Mutating a helical minibinder against a G39P helicase inhibitor domain

The starting design was a 79-residue minibinder that laid three helices against its target, a replicative helicase inhibitor G39P N-terminal domain-containing protein from Bacillaceae. Every structure and every effect on binding described here came from computation, not from experiment.

Target sequence: MTLEQVEQILNTINAAYARFEVTDERMVLWTELLQDMDYEKVNYRLKQHIKNNKFPPSIAEISVYEAPKNEHLEKVKQWEREGAERIEREKNRPKPPNPFA

Starting binder: SEALQSFLSLLSSIRNGLRTGGATRRELRILLRMAREARRAVERESHDPRVPARHRRVYKVAVARGDVKLPAPARAIAQ

Predicted structure:
């Protein structure tokens, strides 16, 4: 989800719970943790939480999807593995440009 | 913005790679370079008047937090 969608999630919590504040630091942290999740699904869980709970949710209580863990690291590992295999097979050929260099 | 999301996810990936020991020194260096590029893009957006003022403030907070949140060993690897 986008920063704007995370802001909507936080504003919904602020509207439902008087002691919950939307700070700039909270927007950064909640964006970091929610950005790989589906907005509509998180928002649905949020509304169910509000109907059934007196207190603001933790991020864990409204999380609906765990993104592939450490996606950037997995892509770097895959790129490095594929590059190494090509190097071993084709040591005397020009290398393609590395998009991460 | 995509720059903010990339920056935050890259910081998370770096911290998790260090915490779990799942990332080699070389892999951390690549991730740190990518994070620096995303950081520069976020910083540029934080000064762009076409971006809403609330979001510009959030971008500045994200950059400042990112500079502090990386463990000293990760910053040393980036050099």

Binder helix 1 ran from the target's N-terminus past its Thr31, Glu32 and Gln35 to its Asn70 and His72. Helix 2 rested Glu27, Ile30 and Leu31 against the target helix bearing His72, Leu73, Val76, Lys77 and Glu80. Helix 3 covered the target's Leu3, Met27 and Val28, with binder Arg54 and Arg57 forming salt bridges to target Asp24. Each variant was made from, and compared with, the best design up to that point, called the baseline.

1. Per the model, V58H probably impaired recognition of the target, and severely. Binder Val58, in helix 3, had sat against target Asp24 and Met27. With histidine there, the complex could not be modelled with confidence, so there were no new contacts to inspect. A plausible inference is that a larger, polar ring did not fit a space suited to a compact hydrocarbon side chain. Val58 was kept.

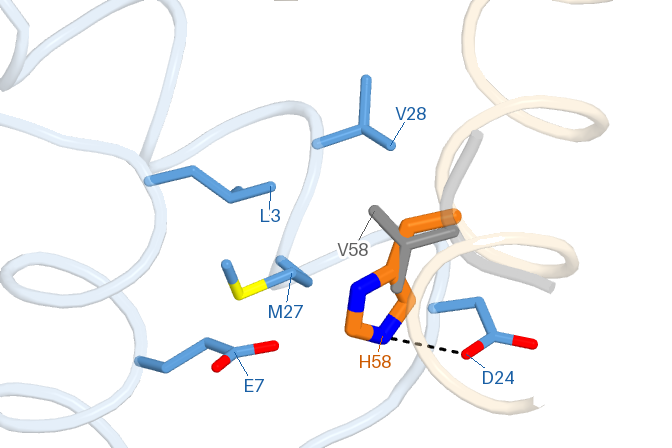
V58H is shown with the old side chain in gray, the new one in orange, and target Leu3, Glu7, Asp24, Met27 and Val28 in blue. Only one of the repeated predictions is pictured each time, with dashes for its possible hydrogen bonds; the text follows the consensus of the predictions, so the two can differ.

2. Q5L probably did not alter affinity for the target, according to the model. Binder Gln5, early in helix 1, had hydrogen-bonded to the backbone of target Met1. Leucine's side chain cannot make that bond, but it still touched target Gln35 and kept the main-chain hydrogen bond to it. Binder Ile30 also lost contact with target Glu80. The Met1 bond appeared dispensable, and the baseline stayed as it was.

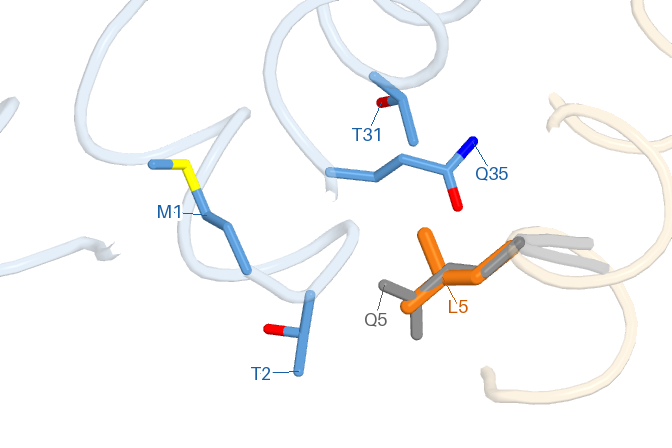
Q5L is shown with target Met1, Thr2, Thr31 and Gln35.

3. L10N was close to a non-event for predicted binding. Binder Leu10, in helix 1, had leaned on target His72, whereas asparagine only grazed target Lys75. The binder shifted, losing the hydrogen bonds from its Ser9 to target His72 and from its Ser13 to target Asn70, while its Ile30 and Met34 met target Trp79. New nonpolar contact along helix 2 may have offset the losses along helix 1. The mutation was not adopted.

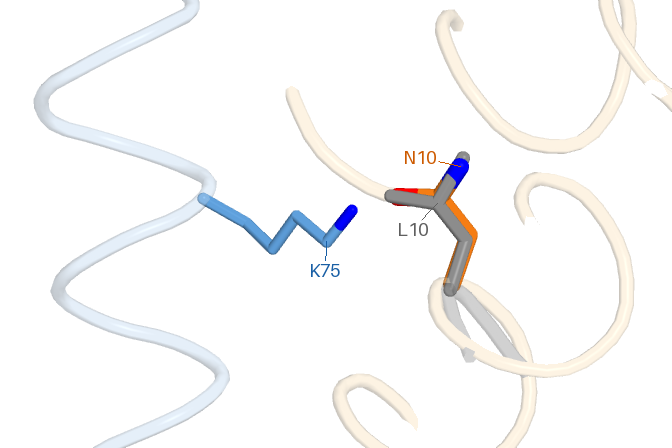
L10N is shown with target Lys75, the old binder being laid onto the new pose.

4. With Q5E and E27D, the binder was predicted to bind about as strongly as before. Binder Glu5 gave up the contacts with target Met1 and Gln35, touched Thr2 and hydrogen-bonded to the Leu3 backbone, but lay near the like charge of target Glu4. In helix 2, the shorter Asp27 still met target Leu73, Val76 and Lys77, but lost the Lys77 salt bridge and sat close to acidic Glu80. New main-chain hydrogen bonds from binder Leu8 and Ser9 to target Gln35 may have compensated for the poorer charge pairing. Neither mutation was kept.

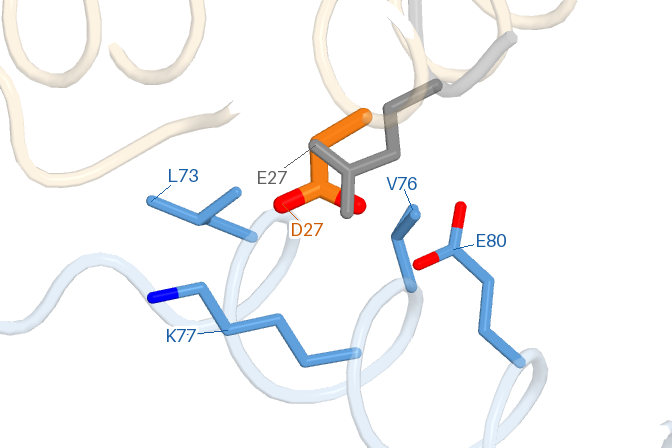
E27D is shown with target Leu73, Val76, Lys77 and Glu80.

5. S12A and R57L, applied together, yielded a binder roughly equivalent to the baseline in the model. Binder Ser12, in helix 1, had only brushed target Glu32, and alanine made no lasting contact. In helix 3, Leu57 lay against target Asp24 where arginine had formed a salt bridge. Small contacts rearranged nearby, with binder Leu8 trading target Glu32 for Gln35. The salt bridge seemed to contribute little, and the baseline was unchanged.

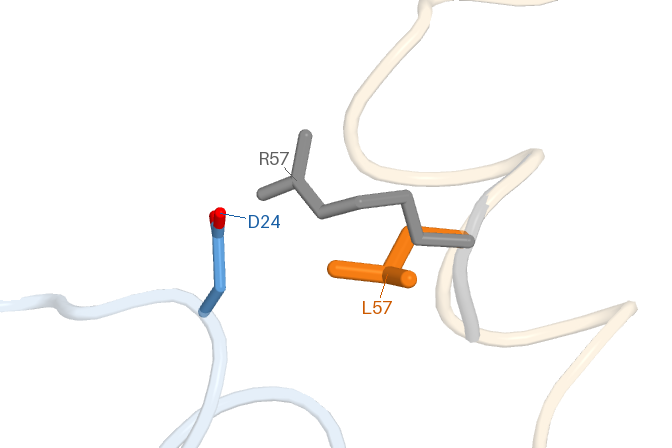
R57L is shown with target Asp24, the old binder being laid onto the new pose.

6. The R54N mutant looked like a wash for predicted binding. Binder Arg54, in helix 3, had hydrogen-bonded to the backbone of target Val22, paired with Asp24 and rested on Met27. The much shorter asparagine lost all of this and hydrogen-bonded to target Glu7 instead. Elsewhere, binder Gln5 reached target Thr2 and binder Met34 reached target Trp79. Even a well-connected arginine could apparently be replaced, although with no gain, so Arg54 stayed.

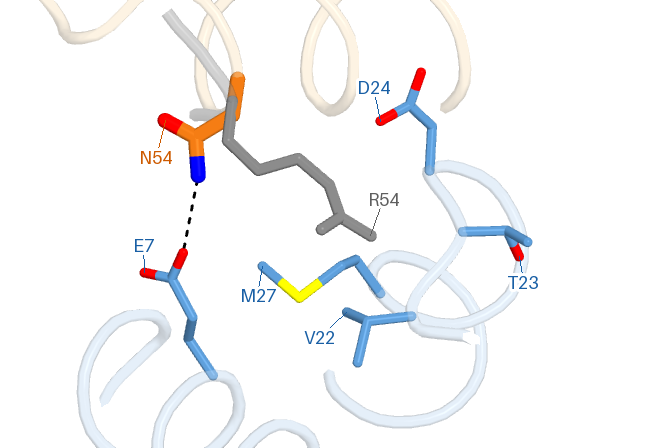
R54N is shown with target Glu7, Val22, Thr23, Asp24 and Met27.

7. Per the model, R57N probably left recognition of the target intact. Asparagine, short and uncharged, scarcely reached target Asp24, and the salt bridge from binder position 57 disappeared. Together with variant 5, this suggested that the ion pair was optional. Salt bridges near solvent often give little net benefit, because both charges are already well satisfied by water. The mutation was not carried forward.

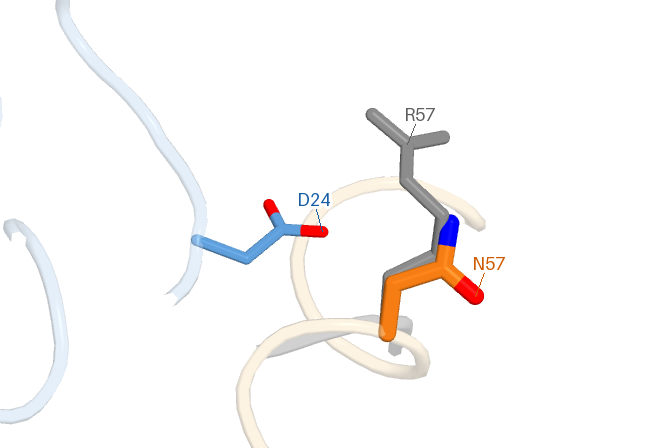
R57N is shown with target Asp24.

8. R54K with Y59I probably lowered affinity for the target sharply, according to the model. Binder Arg54 had engaged target Val22, Asp24 and Met27, and binder Tyr59, also in helix 3, had touched target Leu3. The double mutant gave no reliable placement on the target. Since R54N had been tolerated, loss of the arginine alone was an unlikely explanation. Isoleucine's branching near the backbone may have disturbed the seating of helix 3, but neither mutation was tested alone. Both were discarded.

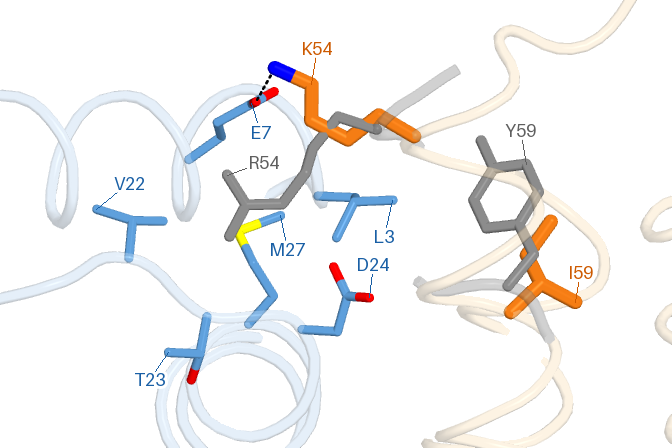
R54K and Y59I are shown with target Leu3, Glu7, Val22, Thr23, Asp24 and Met27.

9. H55Q with Y59Q amounted to a non-event for modelled binding. Binder His55, in helix 3, had contacted target Leu3 and Glu4 and hydrogen-bonded to Glu7. Gln55 only skimmed Leu3, and Gln59 made no persistent contact. Meanwhile, binder Gln5 gained contact with target Thr2 and a hydrogen bond to the Leu3 backbone, perhaps making up the difference. Neither ring seemed essential, and the baseline stood.

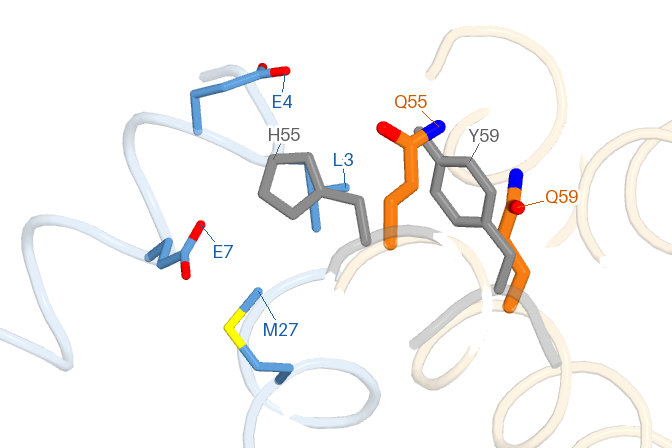
H55Q and Y59Q are shown with target Leu3, Glu4, Glu7 and Met27.

10. With L11Q, the binder was predicted to bind the target more strongly. Neither leucine nor glutamine at this helix 1 position made lasting contact with the target. Binder Met34 gained contact with target Trp79 and binder Ile30 lost target Glu80, but each change had also appeared in neutral variants. The contacts therefore did not explain the result, which may have reflected an indirect effect on how the binder's helices sat together. L11Q entered the baseline.

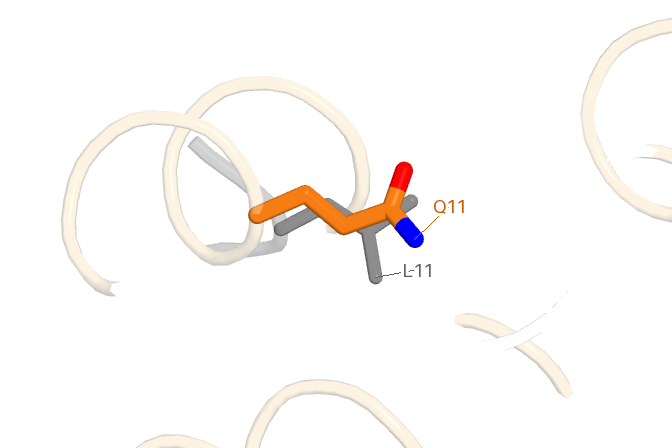
L11Q is shown alone, with no target residue close enough to be drawn.

11. L10G and L31F, applied to the new baseline, yielded a looser binder in the model. Binder Leu10 had touched target His72, and binder Leu31, in helix 2, had fitted against His72, Leu73 and Val76. Neither replacement held on to the target. The binder moved, losing hydrogen bonds from its Gln5, Ser9 and Ser13 to target Gln35, His72 and Asn70, respectively. Glycine tends to destabilize helices, and phenylalanine may have been too bulky here, but their effects could not be separated. Both leucines were retained.

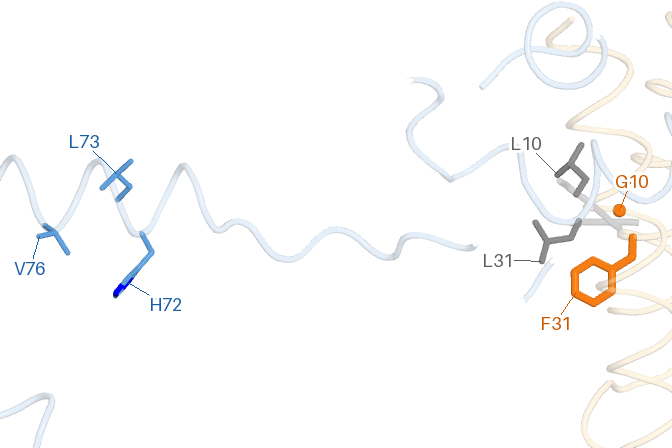
L31F and L10G are shown with target His72, Leu73 and Val76.

12. The S12T and A62F mutant looked like an improvement in predicted binding. Binder Ser12 had lacked a stable partner, whereas Thr12 hydrogen-bonded to target Gln35. In helix 3, Ala62 had reached only target Val28, while Phe62 spread across Val28, Thr31 and Glu32. The ring plausibly covered surface that alanine had left open. Binder Gln5 lost its hydrogen bonds to target Met1 and Gln35, and the backbone of binder Ser1 gained one to target Glu4. The credit could not be divided between the mutations, and both joined the baseline.

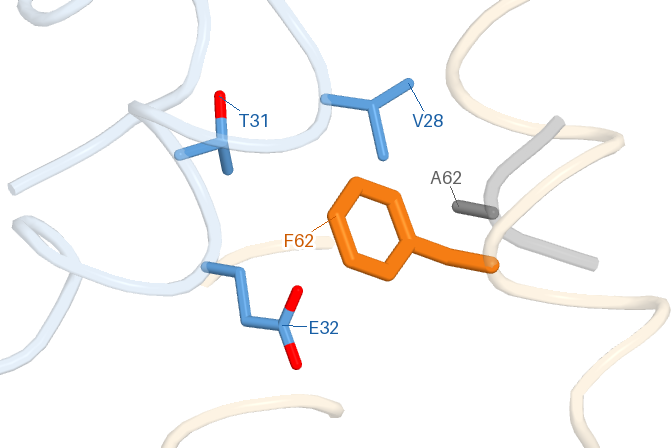
A62F is shown with target Val28, Thr31 and Glu32.

13. Per the model, R26I probably left recognition of the target about the same. Binder Arg26, in helix 2, had formed a salt bridge with target Glu80. Isoleucine made no sustained contact, and binder Glu27 came up against Glu80, placing like charges together. As at position 57, the ion pair appeared expendable. Arg26 remained.

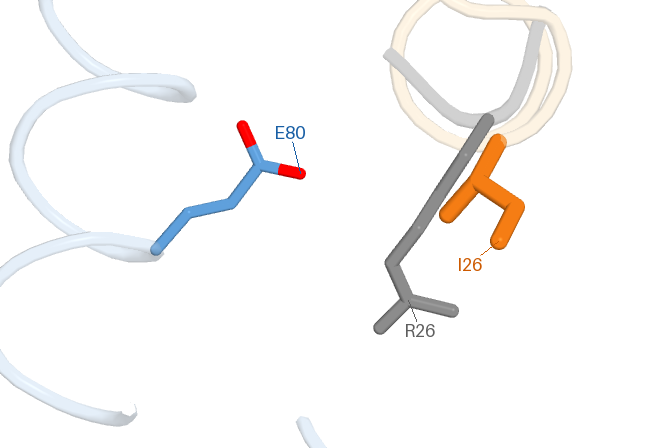
R26I is shown with target Glu80.

14. Y59M probably boosted affinity for the target, according to the model. Binder Met59 touched target Leu3 just as tyrosine had, and no other contact changed, so the contacts alone did not account for the gain. A flexible, unbranched, nonpolar side chain may have fitted Leu3 more closely. That would be consistent with the earlier double mutants, in which polar glutamine lost the contact and branched isoleucine accompanied a large predicted loss. Y59M was added to the baseline.

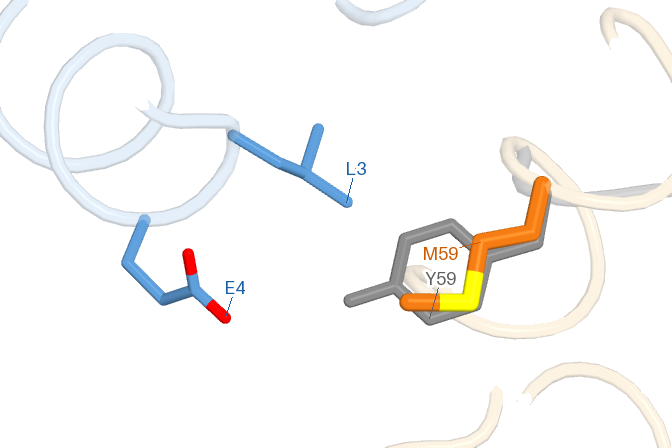
Y59M is shown with target Leu3 and Glu4.

15. F62Y was a loss for predicted binding. Binder Phe62 had lain across target Val28, Thr31 and Glu32. Tyrosine stayed against Val28 and Thr31 and hydrogen-bonded to the backbone of Val28 and Glu32, but no longer packed against Glu32. The new bonds may not have repaid the cost of taking a hydroxyl out of water and fitting it against a helix whose backbone was already hydrogen-bonded. Phe62 was kept.

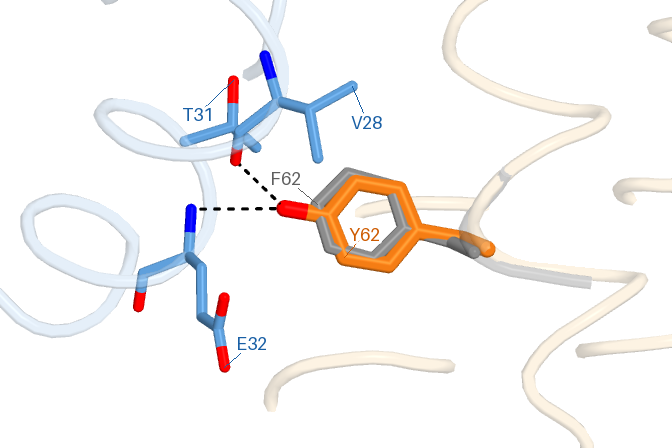
F62Y is shown with target Val28, Thr31 and Glu32.

16. With L10F and R54Y, the binder was predicted to bind less strongly. Binder Phe10 kept leucine's contact with target His72. Binder Tyr54 abandoned target Val22, Asp24 and Met27, instead lying against Glu7 and hydrogen-bonding to it. Asparagine had made a similar switch without penalty on an earlier baseline, so the lost arginine contacts were probably not the whole cause. Aromatic bulk at either position may have mattered. Neither mutation was adopted.

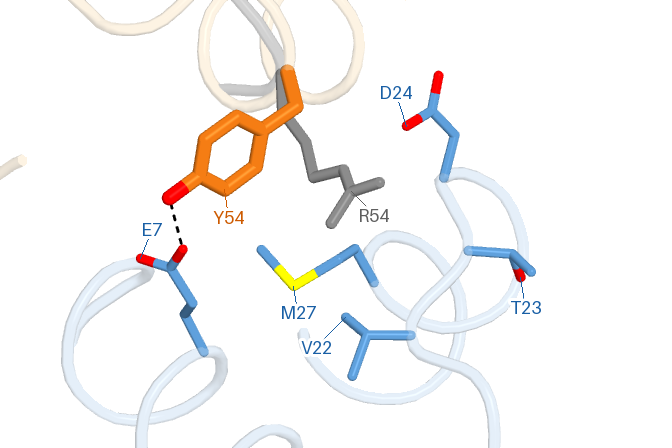
R54Y is shown with target Glu7, Val22, Thr23, Asp24 and Met27.

17. T12Q, applied to this binder, yielded one about equivalent to the baseline in the model. Like threonine, binder Gln12 hydrogen-bonded to target Gln35, and its longer side chain also touched and hydrogen-bonded to target Asp36. The added contacts brought no clear benefit, perhaps because a flexible side chain pays a price for being held in place. Thr12 stayed.

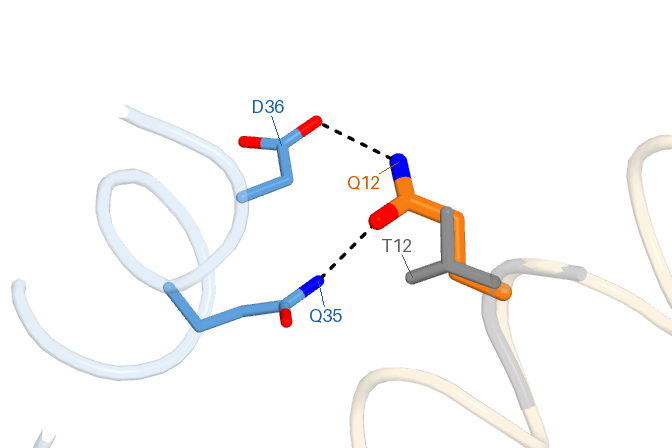
T12Q is shown with target Gln35 and Asp36.

The best design was variant 14, carrying L11Q, S12T, Y59M and A62F. It was predicted to bind far better than the starting design, and its interface was modelled with confidence.

Final binder: SEALQSFLSLQTSIRNGLRTGGATRRELRILLRMAREARRAVERESHDPRVPARHRRVMKVFVARGDVKLPAPARAIAQ

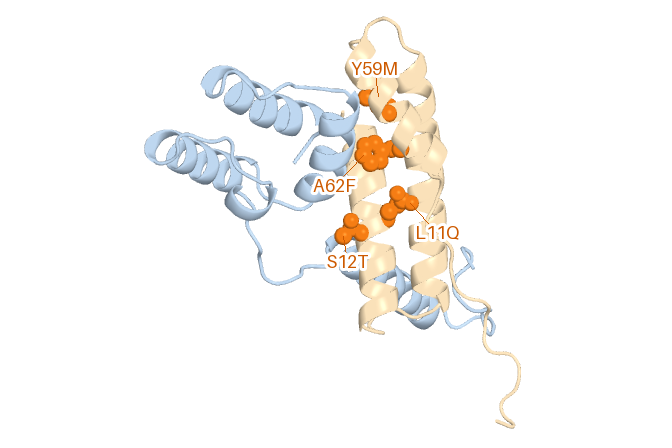
The final complex is shown with the target in pale blue, the binder in pale orange, and the side chains that differ from the start as orange spheres.

For this target, the predictions favored close nonpolar contact from helix 3. That meant a compact valine at binder position 58, which ended up against target Leu3 and Val28, a methionine at 59 against target Leu3, and a phenylalanine at 62 across target Val28, Thr31 and Glu32. Histidine at 58 and tyrosine at 62 were disfavored, even though the tyrosine added hydrogen bonds.

At the other patch, the favored design kept binder Leu10, Glu27, Ile30, Leu31 and Met34 along the target helix from His72 to Glu80, with binder Ser9 and Ser13 hydrogen-bonding to target His72 and Asn70. Threonine or glutamine at binder position 12 suited target Gln35, and glutamine was preferred to leucine at 11 despite making no direct contact.

The salt bridges from binder positions 26, 27, 54 and 57 could each be lost with little predicted cost. The predictions did argue against the pairs R54K with Y59I, L10G with L31F, and L10F with R54Y, without showing which member was responsible. Overall, they favored side chains that fitted the target's nonpolar surface over those that simply added polar contacts.